The target was an AlpA family phage regulatory protein from Burkholderiaceae.

Target sequence: MLNAKKLGLEVFLRESQLLGERFVPFTKATLWRKVRDKSFPQPVKLSAGVTAWKLSDVQEWQRAQLAAAGAQ

Starting antibody Fv, numbered sequentially along each chain: VH: QVQLQQPGAELVKPGASVKMSCKASGYTSDYVEFTWVKQRPGQGLEWIGDIMTFIDLINYNEKFKSKATLTVDTSSSTAYMQLRSLTSEDSAVYYCARYDILGDTPNTINLYWGQGTSVTVSS VL: DIVLTQSPVSLAVSLGQRATISCRASESLTRYGVQLMYWYQQKPGQAPKLLIYRASNLQSGIPARFSGSGSRTDFTLTIHPVEADDVATYYCQQSSSKSVTFGGGTKLEIK

Predicted starting complex, target first:
Amino acid sequence: MLNAKKLGLEVFLRESQLLGERFVPFTKATLWRKVRDKSFPQPVKLSAGVTAWKLSDVQEWQRAQLAAAGAQ
Amino acid sequence: QVQLQQPGAELVKPGASVKMSCKASGYTSDYVEFTWVKQRPGQGLEWIGDIMTFIDLINYNEKFKSKATLTVDTSSSTAYMQLRSLTSEDSAVYYCARYDILGDTPNTINLYWGQGTSVTVSS
Amino acid sequence: DIVLTQSPVSLAVSLGQRATISCRASESLTRYGVQLMYWYQQKPGQAPKLLIYRASNLQSGIPARFSGSGSRTDFTLTIHPVEADDVATYYCQQSSSKSVTFGGGTKLEIK
Repeated sequence: MLNAKKLGLEVFLRESQLLGERFVPFTKATLWRKVRDKSFPQPVKLSAGVTAWKLSDVQEWQRAQLAAAGAQ
Repeated sequence: QVQLQQPGAELVKPGASVKMSCKASGYTSDYVEFTWVKQRPGQGLEWIGDIMTFIDLINYNEKFKSKATLTVDTSSSTAYMQLRSLTSEDSAVYYCARYDILGDTPNTINLYWGQGTSVTVSS
Repeated sequence: DIVLTQSPVSLAVSLGQRATISCRASESLTRYGVQLMYWYQQKPGQAPKLLIYRASNLQSGIPARFSGSGSRTDFTLTIHPVEADDVATYYCQQSSSKSVTFGGGTKLEIK
């Protein structure tokens, strides 16, 4: 449930949420290699020891994937 | 600034093993990848593998999978590579490099190289 | 593995002139708009030194006479004007897969 999104607020996903709730079909290894390679959005640091992805960045990446697949 | 210290030289006998270190000093980060590269005299650069300090992720060049073992000690900011069953083909300079995966700035990537360890295998 | 083919293998260039080094990849190096191509300089007895990251970005501390261009499979390193300090071997490198490969190197000499 994305109640914050309905209120116009940004949603932040930790690694466990990003992978475990299937926002992307990646293993942990694949995720971090893609972050290293800049082929997936870089996370933001919300505070010391708290690193998360903006849902808006993940969605933009998803749209770019779909556009590339359709443009074959 | 990050500095990487590698032992300068190792002289070893055929059939032996050698474990070399790559110690990072200065600035630290939680999201680091160490990469190892081989260069034989007069030859090009060859990727051996990489290891991340913050997850269980080790990638090997298939050519080196039976030759090299990569480990890290995060408490000392030190990466290690062990080469086993040494032959003359293993005589080379071995470089380590350290990349802070989340450390990029607009005009700089956070990538540093060690000076290399020269391994000589001779009987 | 992605094969990187550098050309030429060696070149000699007069001081003040342009040196051009090509690197061709066996597969596209583009990942979500990013060209995962890197250029290194290496002098004898020294570690590789990063010049250009992600095809066209000049690393901090590298002189502006170095530049990179290209996309997908065809990439170029340009040095203009060439100076004596540029005598070295140059390598391209890709990291657009779970493996890393280097080009075979290009040796630059002053003519």

All structures and binding outcomes described here were computed, and none was measured.

The first candidate carried VH L102→Y in CDR-H3, where the leucine packed against target P43. The mutation was predicted to impair binding severely. No reliable complex emerged, possibly because the rigid ring was too bulky for the space beside this target loop.

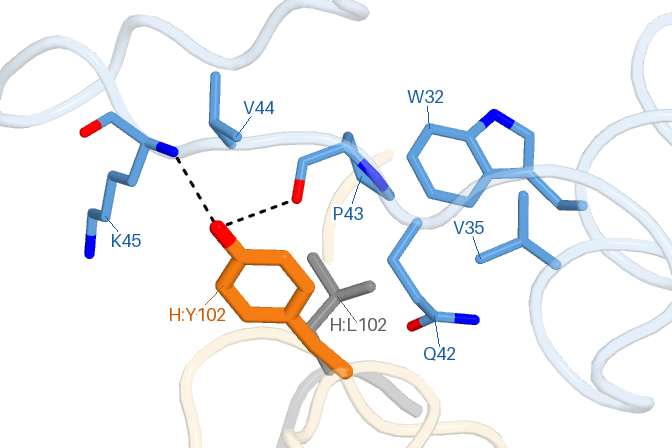
VH L102→Y near target W32, V35, Q42 and P43, with the old side chain gray, the new one orange and target residues blue. Throughout, dashed lines are the polar contacts of just the one model drawn; the discussion ignores those that don't recur across predictions.

VH D50→G removed a CDR-H2 aspartate that formed a salt bridge with target R33. This was expected to hurt badly, and the binding mode became uncertain. Glycine offered the arginine no countercharge and may also have loosened the backbone.

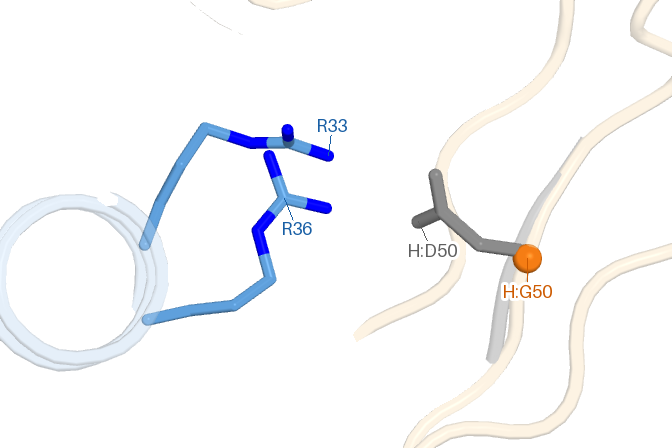
VH D50→G, overlaid on the earlier pose, with target R33 and R36.

The next candidate combined VH L102→F + VL R31→Y + VL L36→Q. VH L102 touched target P43, while in CDR-L1, R31 had no stable contact and L36 lay against target D37. Predicted binding was greatly impaired, with no dependable pose. The failure of a second aromatic at VH 102 fitted a size limit, although either VL mutation could have contributed.

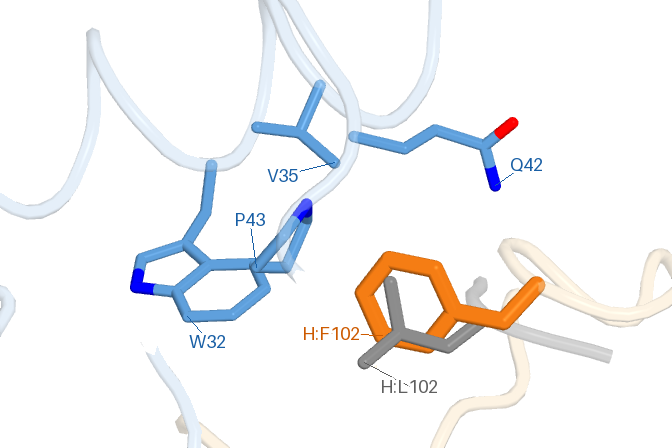
VH L102→F with target W32, V35, Q42 and P43.

VL Y32→V shortened a CDR-L1 side chain that rested on target W61. Binding was predicted to stay about the same, and the starting Fv remained the working design. Valine touched target S39 instead, and the backbone hydrogen bonds from VL S97 and K98 to target R33 disappeared. The aromatic ring appeared dispensable.

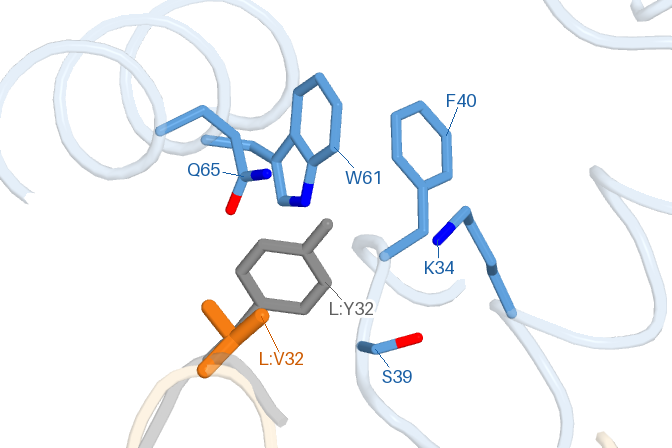
VL Y32→V with target K34, S39, W61 and Q65.

In CDR-L2, VL R54→Y replaced an arginine that only grazed target K38. The change was expected to hurt substantially. The Fv could not be placed with confidence, a result that so marginal a contact did not explain.

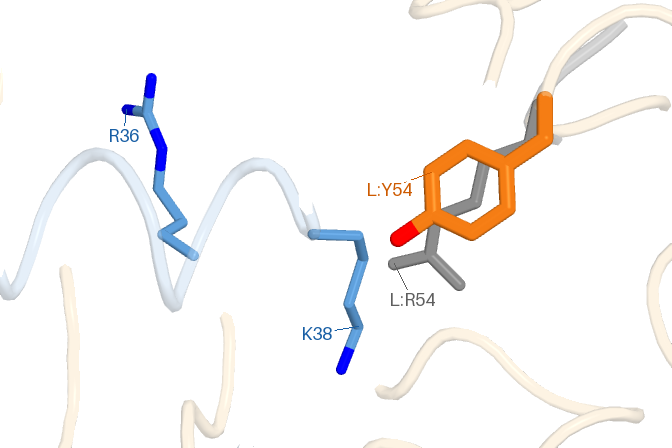
VL R54→Y, overlaid on the earlier pose, with target R36 and K38.

VH L57→D put an acid in place of a CDR-H2 leucine that contacted target A29. It was predicted to improve binding and entered the working design. Aspartate kept the A29 contact and added a salt bridge to target R33, one helical turn away. This charge pairing probably outweighed the loss of the VL S97 and K98 backbone hydrogen bonds to the same arginine.

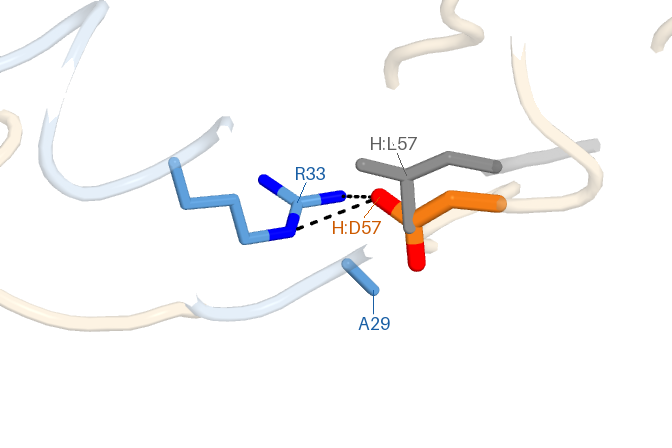
VH L57→D with target A29 and R33.

VH E33→L altered a CDR-H1 glutamate that both packed against target R36 and formed a salt bridge with it. A large impairment of binding was predicted, and no credible pose was obtained. Leucine was similar in size but could not balance the arginine's charge.

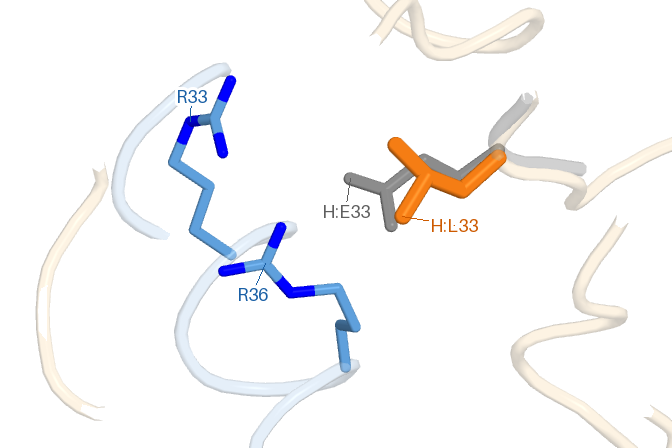
VH E33→L, overlaid on the earlier pose, with target R33 and R36.

VH E33→W exchanged the same partner of target R36 for an aromatic residue. It too was expected to hurt severely, leaving the complex unresolved. Tryptophan can stack with arginine, but the failure of both neutral replacements suggested that this site needed the carboxylate.

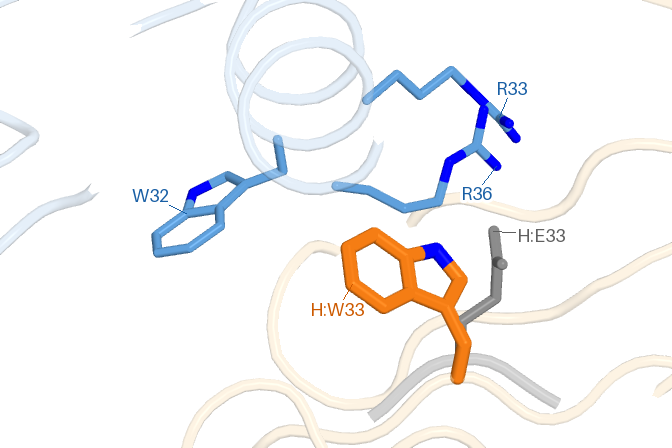
VH E33→W, overlaid on the earlier pose, with target W32, R33 and R36.

VH I55→P changed a CDR-H2 residue lying across target K28, A29 and W32. Proline was predicted to impair binding. It retained all three contacts, and VH F54 even gained one with target K28, so lost contacts were not the explanation. The ring may have strained the loop or fitted the helix less closely.

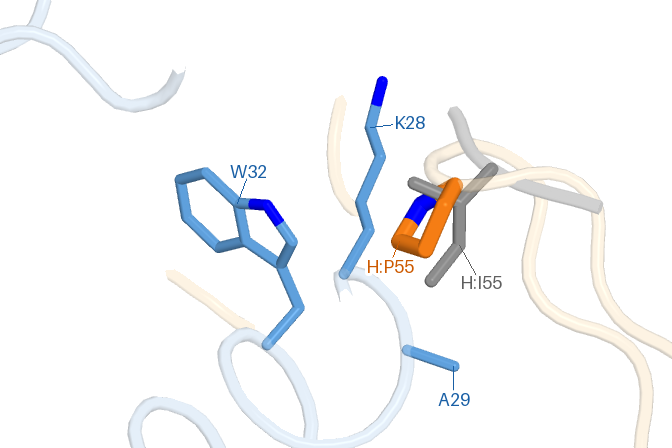
VH I55→P with target K28, A29 and W32.

In CDR-H3, VH Y99→W enlarged an aromatic side chain that packed against target R36. The mutation was expected to hurt considerably. Tryptophan still reached R36, but its larger ring system may have crowded the arginine.

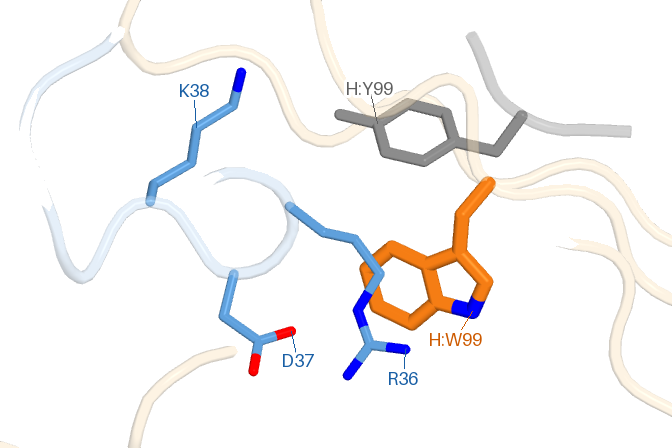
VH Y99→W with target R36, D37 and K38.

Another candidate carried VH F54→W + VH P106→D + VL Y32→E. VH F54 lay on target W32, and VH P106 in CDR-H3 had no persistent contact. VL Y32 now hydrogen-bonded to target K34 and touched S39, W61 and Q65. Together the mutations were predicted to improve binding, and all three were carried forward. VL E32 formed a salt bridge with target K34, and both touched and hydrogen-bonded to S39. VH W54 stayed on target W32, while VH D106 made no lasting contact. Elsewhere, VH M52 gained target R36 and VH I101 lost target V35. The new salt bridge was a plausible cause, but this candidate alone could not separate the three mutations.

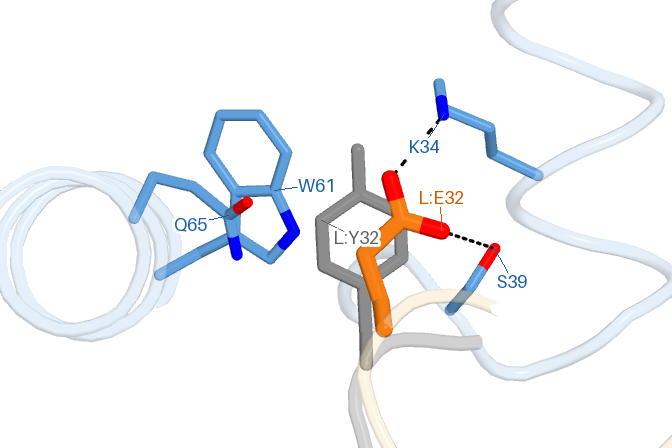
VL Y32→E with target K34, S39, W61 and Q65.

VH Y99→H placed a smaller ring where tyrosine met target R36. This was expected to help, and it joined the working design. Histidine preserved the R36 contact. VH I55 picked up target A29 and VH L102 picked up target W32, whereas VH M52 lost target R36 and VH I101 lost a backbone hydrogen bond to target K38. Taken with the tryptophan result, this suggested that a compact ring let the loops settle better against the helix.

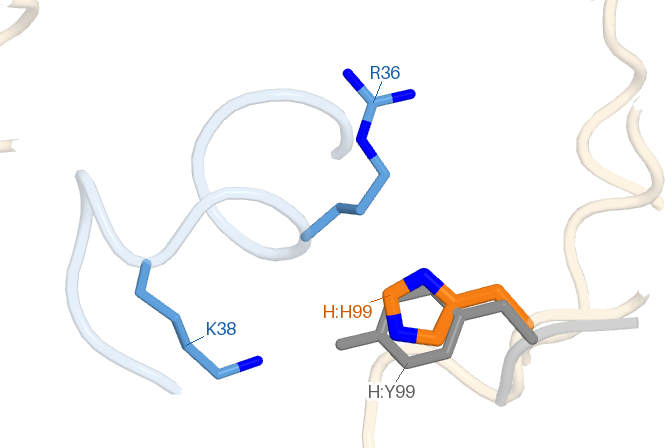
VH Y99→H with target R36 and K38.

VH D104→I replaced a CDR-H3 aspartate that lay against target K38 and formed a salt bridge with it. The model predicted impaired binding. Isoleucine found no stable partner, and VH I55 lost target A29, although VH M52 regained target R36. Removal of the charge pair was the likely cause.

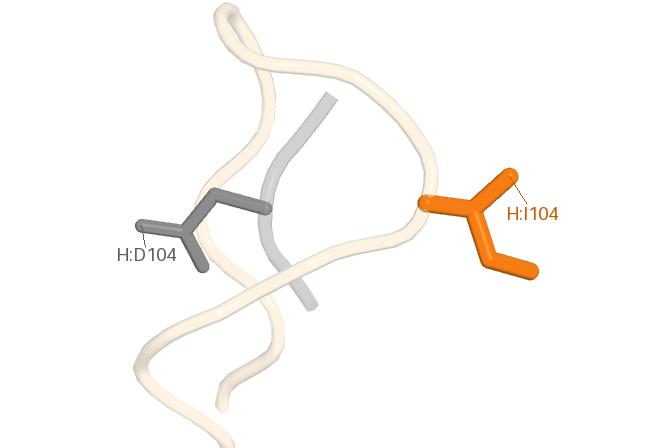
VH D104→I, with the old binder overlaid on the new pose and no target residue close enough to be drawn.

VL E32→Y restored the original tyrosine in place of a glutamate that paired with target K34 and touched S39, W61 and Q65. The reversion was expected to hurt badly. Tyrosine packed against target K34, W61 and Q65 but could not form the salt bridge. This single change isolated the value of glutamate in the working design. Because tyrosine and valine had performed alike, charge probably mattered more than bulk.

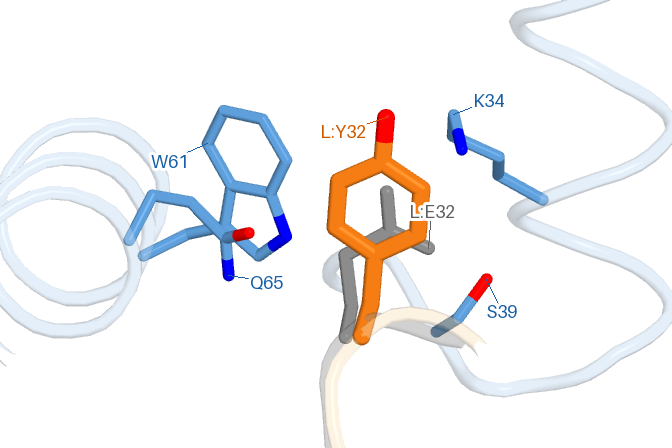
VL E32→Y with target K34, S39, W61 and Q65.

VH D57→L reverted the aspartate that touched target A29 and paired with target R33. Binding was predicted to be greatly impaired, and no well-defined complex remained. Leucine had been tolerated in the starting Fv, so the working design had apparently come to depend on this salt bridge.

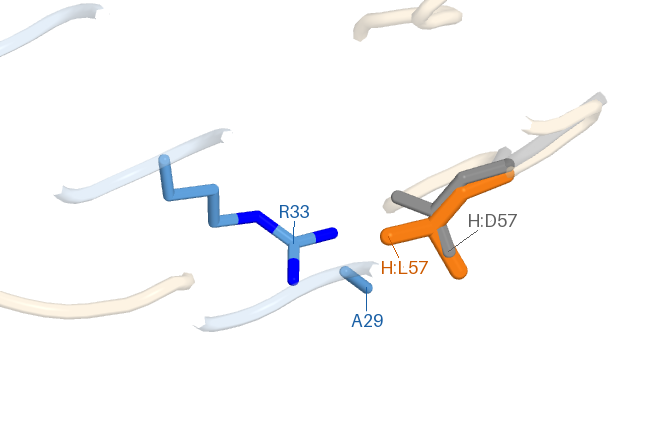
VH D57→L, overlaid on the earlier pose, with target A29 and R33.

VH N59→R introduced a positive charge in CDR-H2, where asparagine only brushed target R33. It was expected neither to help nor to hurt appreciably, and was not retained. The arginine packed against target R33 but brought like charge near both R33 and R36. Meanwhile, VH D50 regained its salt bridge to target R33, which the working design lacked. Attraction and repulsion may have cancelled.

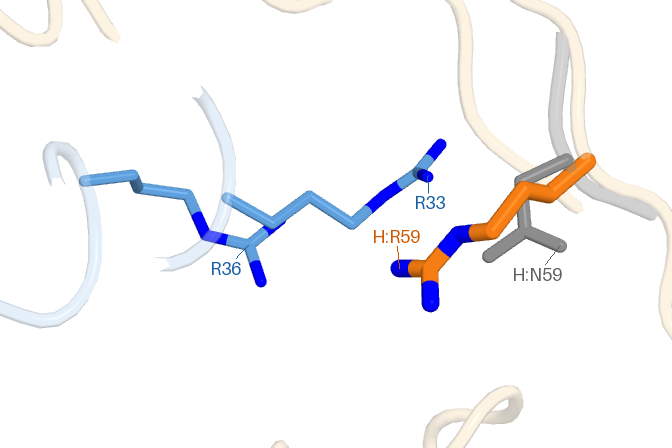
VH N59→R with target R33 and R36.

VH Y31→K + VH H99→A + VH I101→V changed residues in CDR-H1 and CDR-H3. Y31 touched target W32 and T51 and hydrogen-bonded to the latter, H99 contacted target R36, and I101 spanned target W32 and R36. The set was predicted to impair binding severely. Lysine kept only W32, alanine had no stable contact, and valine kept only R36. Reduced packing and the lost hydrogen bond probably contributed, but no mutation could be singled out.

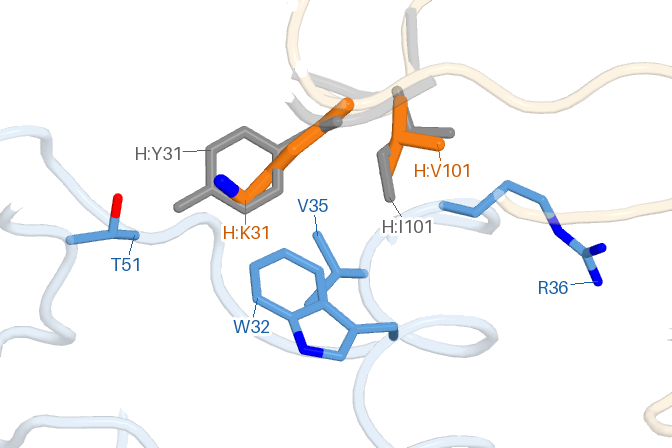
VH I101→V and VH Y31→K with target W32, V35, R36 and T51.

VH D57→E + VH I101→Q + VH L102→N lengthened the acid that contacted target A29 and paired with R33, and made two hydrophobic residues polar. I101 had packed against target W32 and R36, and L102 against target W32 and P43. The combination was expected to hurt greatly. Glutamate kept A29 but missed the salt bridge. Glutamine kept R36 and hydrogen-bonded to the backbone of target W32, while asparagine made no lasting contact. VH D104 also lost its packing and salt bridge with target K38. One new hydrogen bond apparently could not offset these losses, though the individual effects remained unknown.

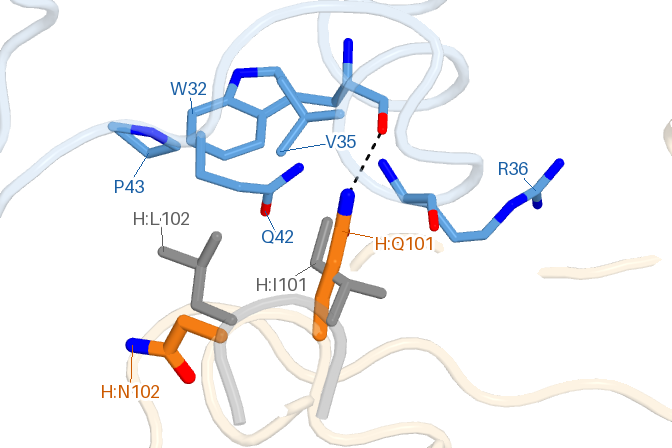
VH I101→Q and VH L102→N with target W32, V35, R36, Q42 and P43.

The best design carried VH F54→W + VH L57→D + VH Y99→H + VH P106→D + VL Y32→E. It was predicted to improve binding greatly over the starting Fv, and its interface was modelled with confidence.

Final sequence: VH: QVQLQQPGAELVKPGASVKMSCKASGYTSDYVEFTWVKQRPGQGLEWIGDIMTWIDDINYNEKFKSKATLTVDTSSSTAYMQLRSLTSEDSAVYYCARHDILGDTDNTINLYWGQGTSVTVSS VL: DIVLTQSPVSLAVSLGQRATISCRASESLTREGVQLMYWYQQKPGQAPKLLIYRASNLQSGIPARFSGSGSRTDFTLTIHPVEADDVATYYCQQSSSKSVTFGGGTKLEIK

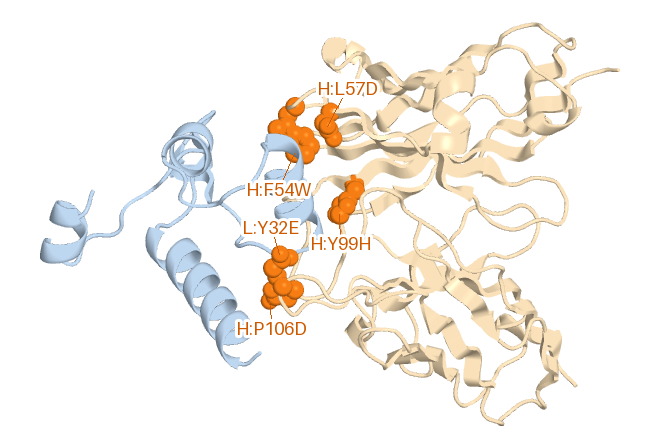
The final complex, with the target pale blue, the binder pale orange and side chains that differ from the start shown as orange spheres.

Overall, the predictions favored acidic side chains facing the target's basic helix and adjoining loop: VH D57 for target R33, VH E33 for target R36, VL E32 for target K34 and VH D104 for target K38. Replacing any of these with a neutral residue was expected to hurt, as was removing VH D50 from the starting Fv. Reach may also have mattered, since glutamate at VH 57 missed its partner in a combined candidate.

Hydrophobic packing centered on target W32, which was surrounded by VH Y31, M52, W54, I55, I101 and L102, with Y31 also hydrogen-bonding to target T51. The predictions favored a compact ring at VH 99, leucine at VH 102 and retention of VL R54. They argued against tryptophan at VH 99, aromatics at VH 102, proline at VH 55 and, with less certainty, smaller or polar replacements for the CDR-H3 hydrophobic residues. Added positive charge near target R33 and R36 brought no predicted benefit.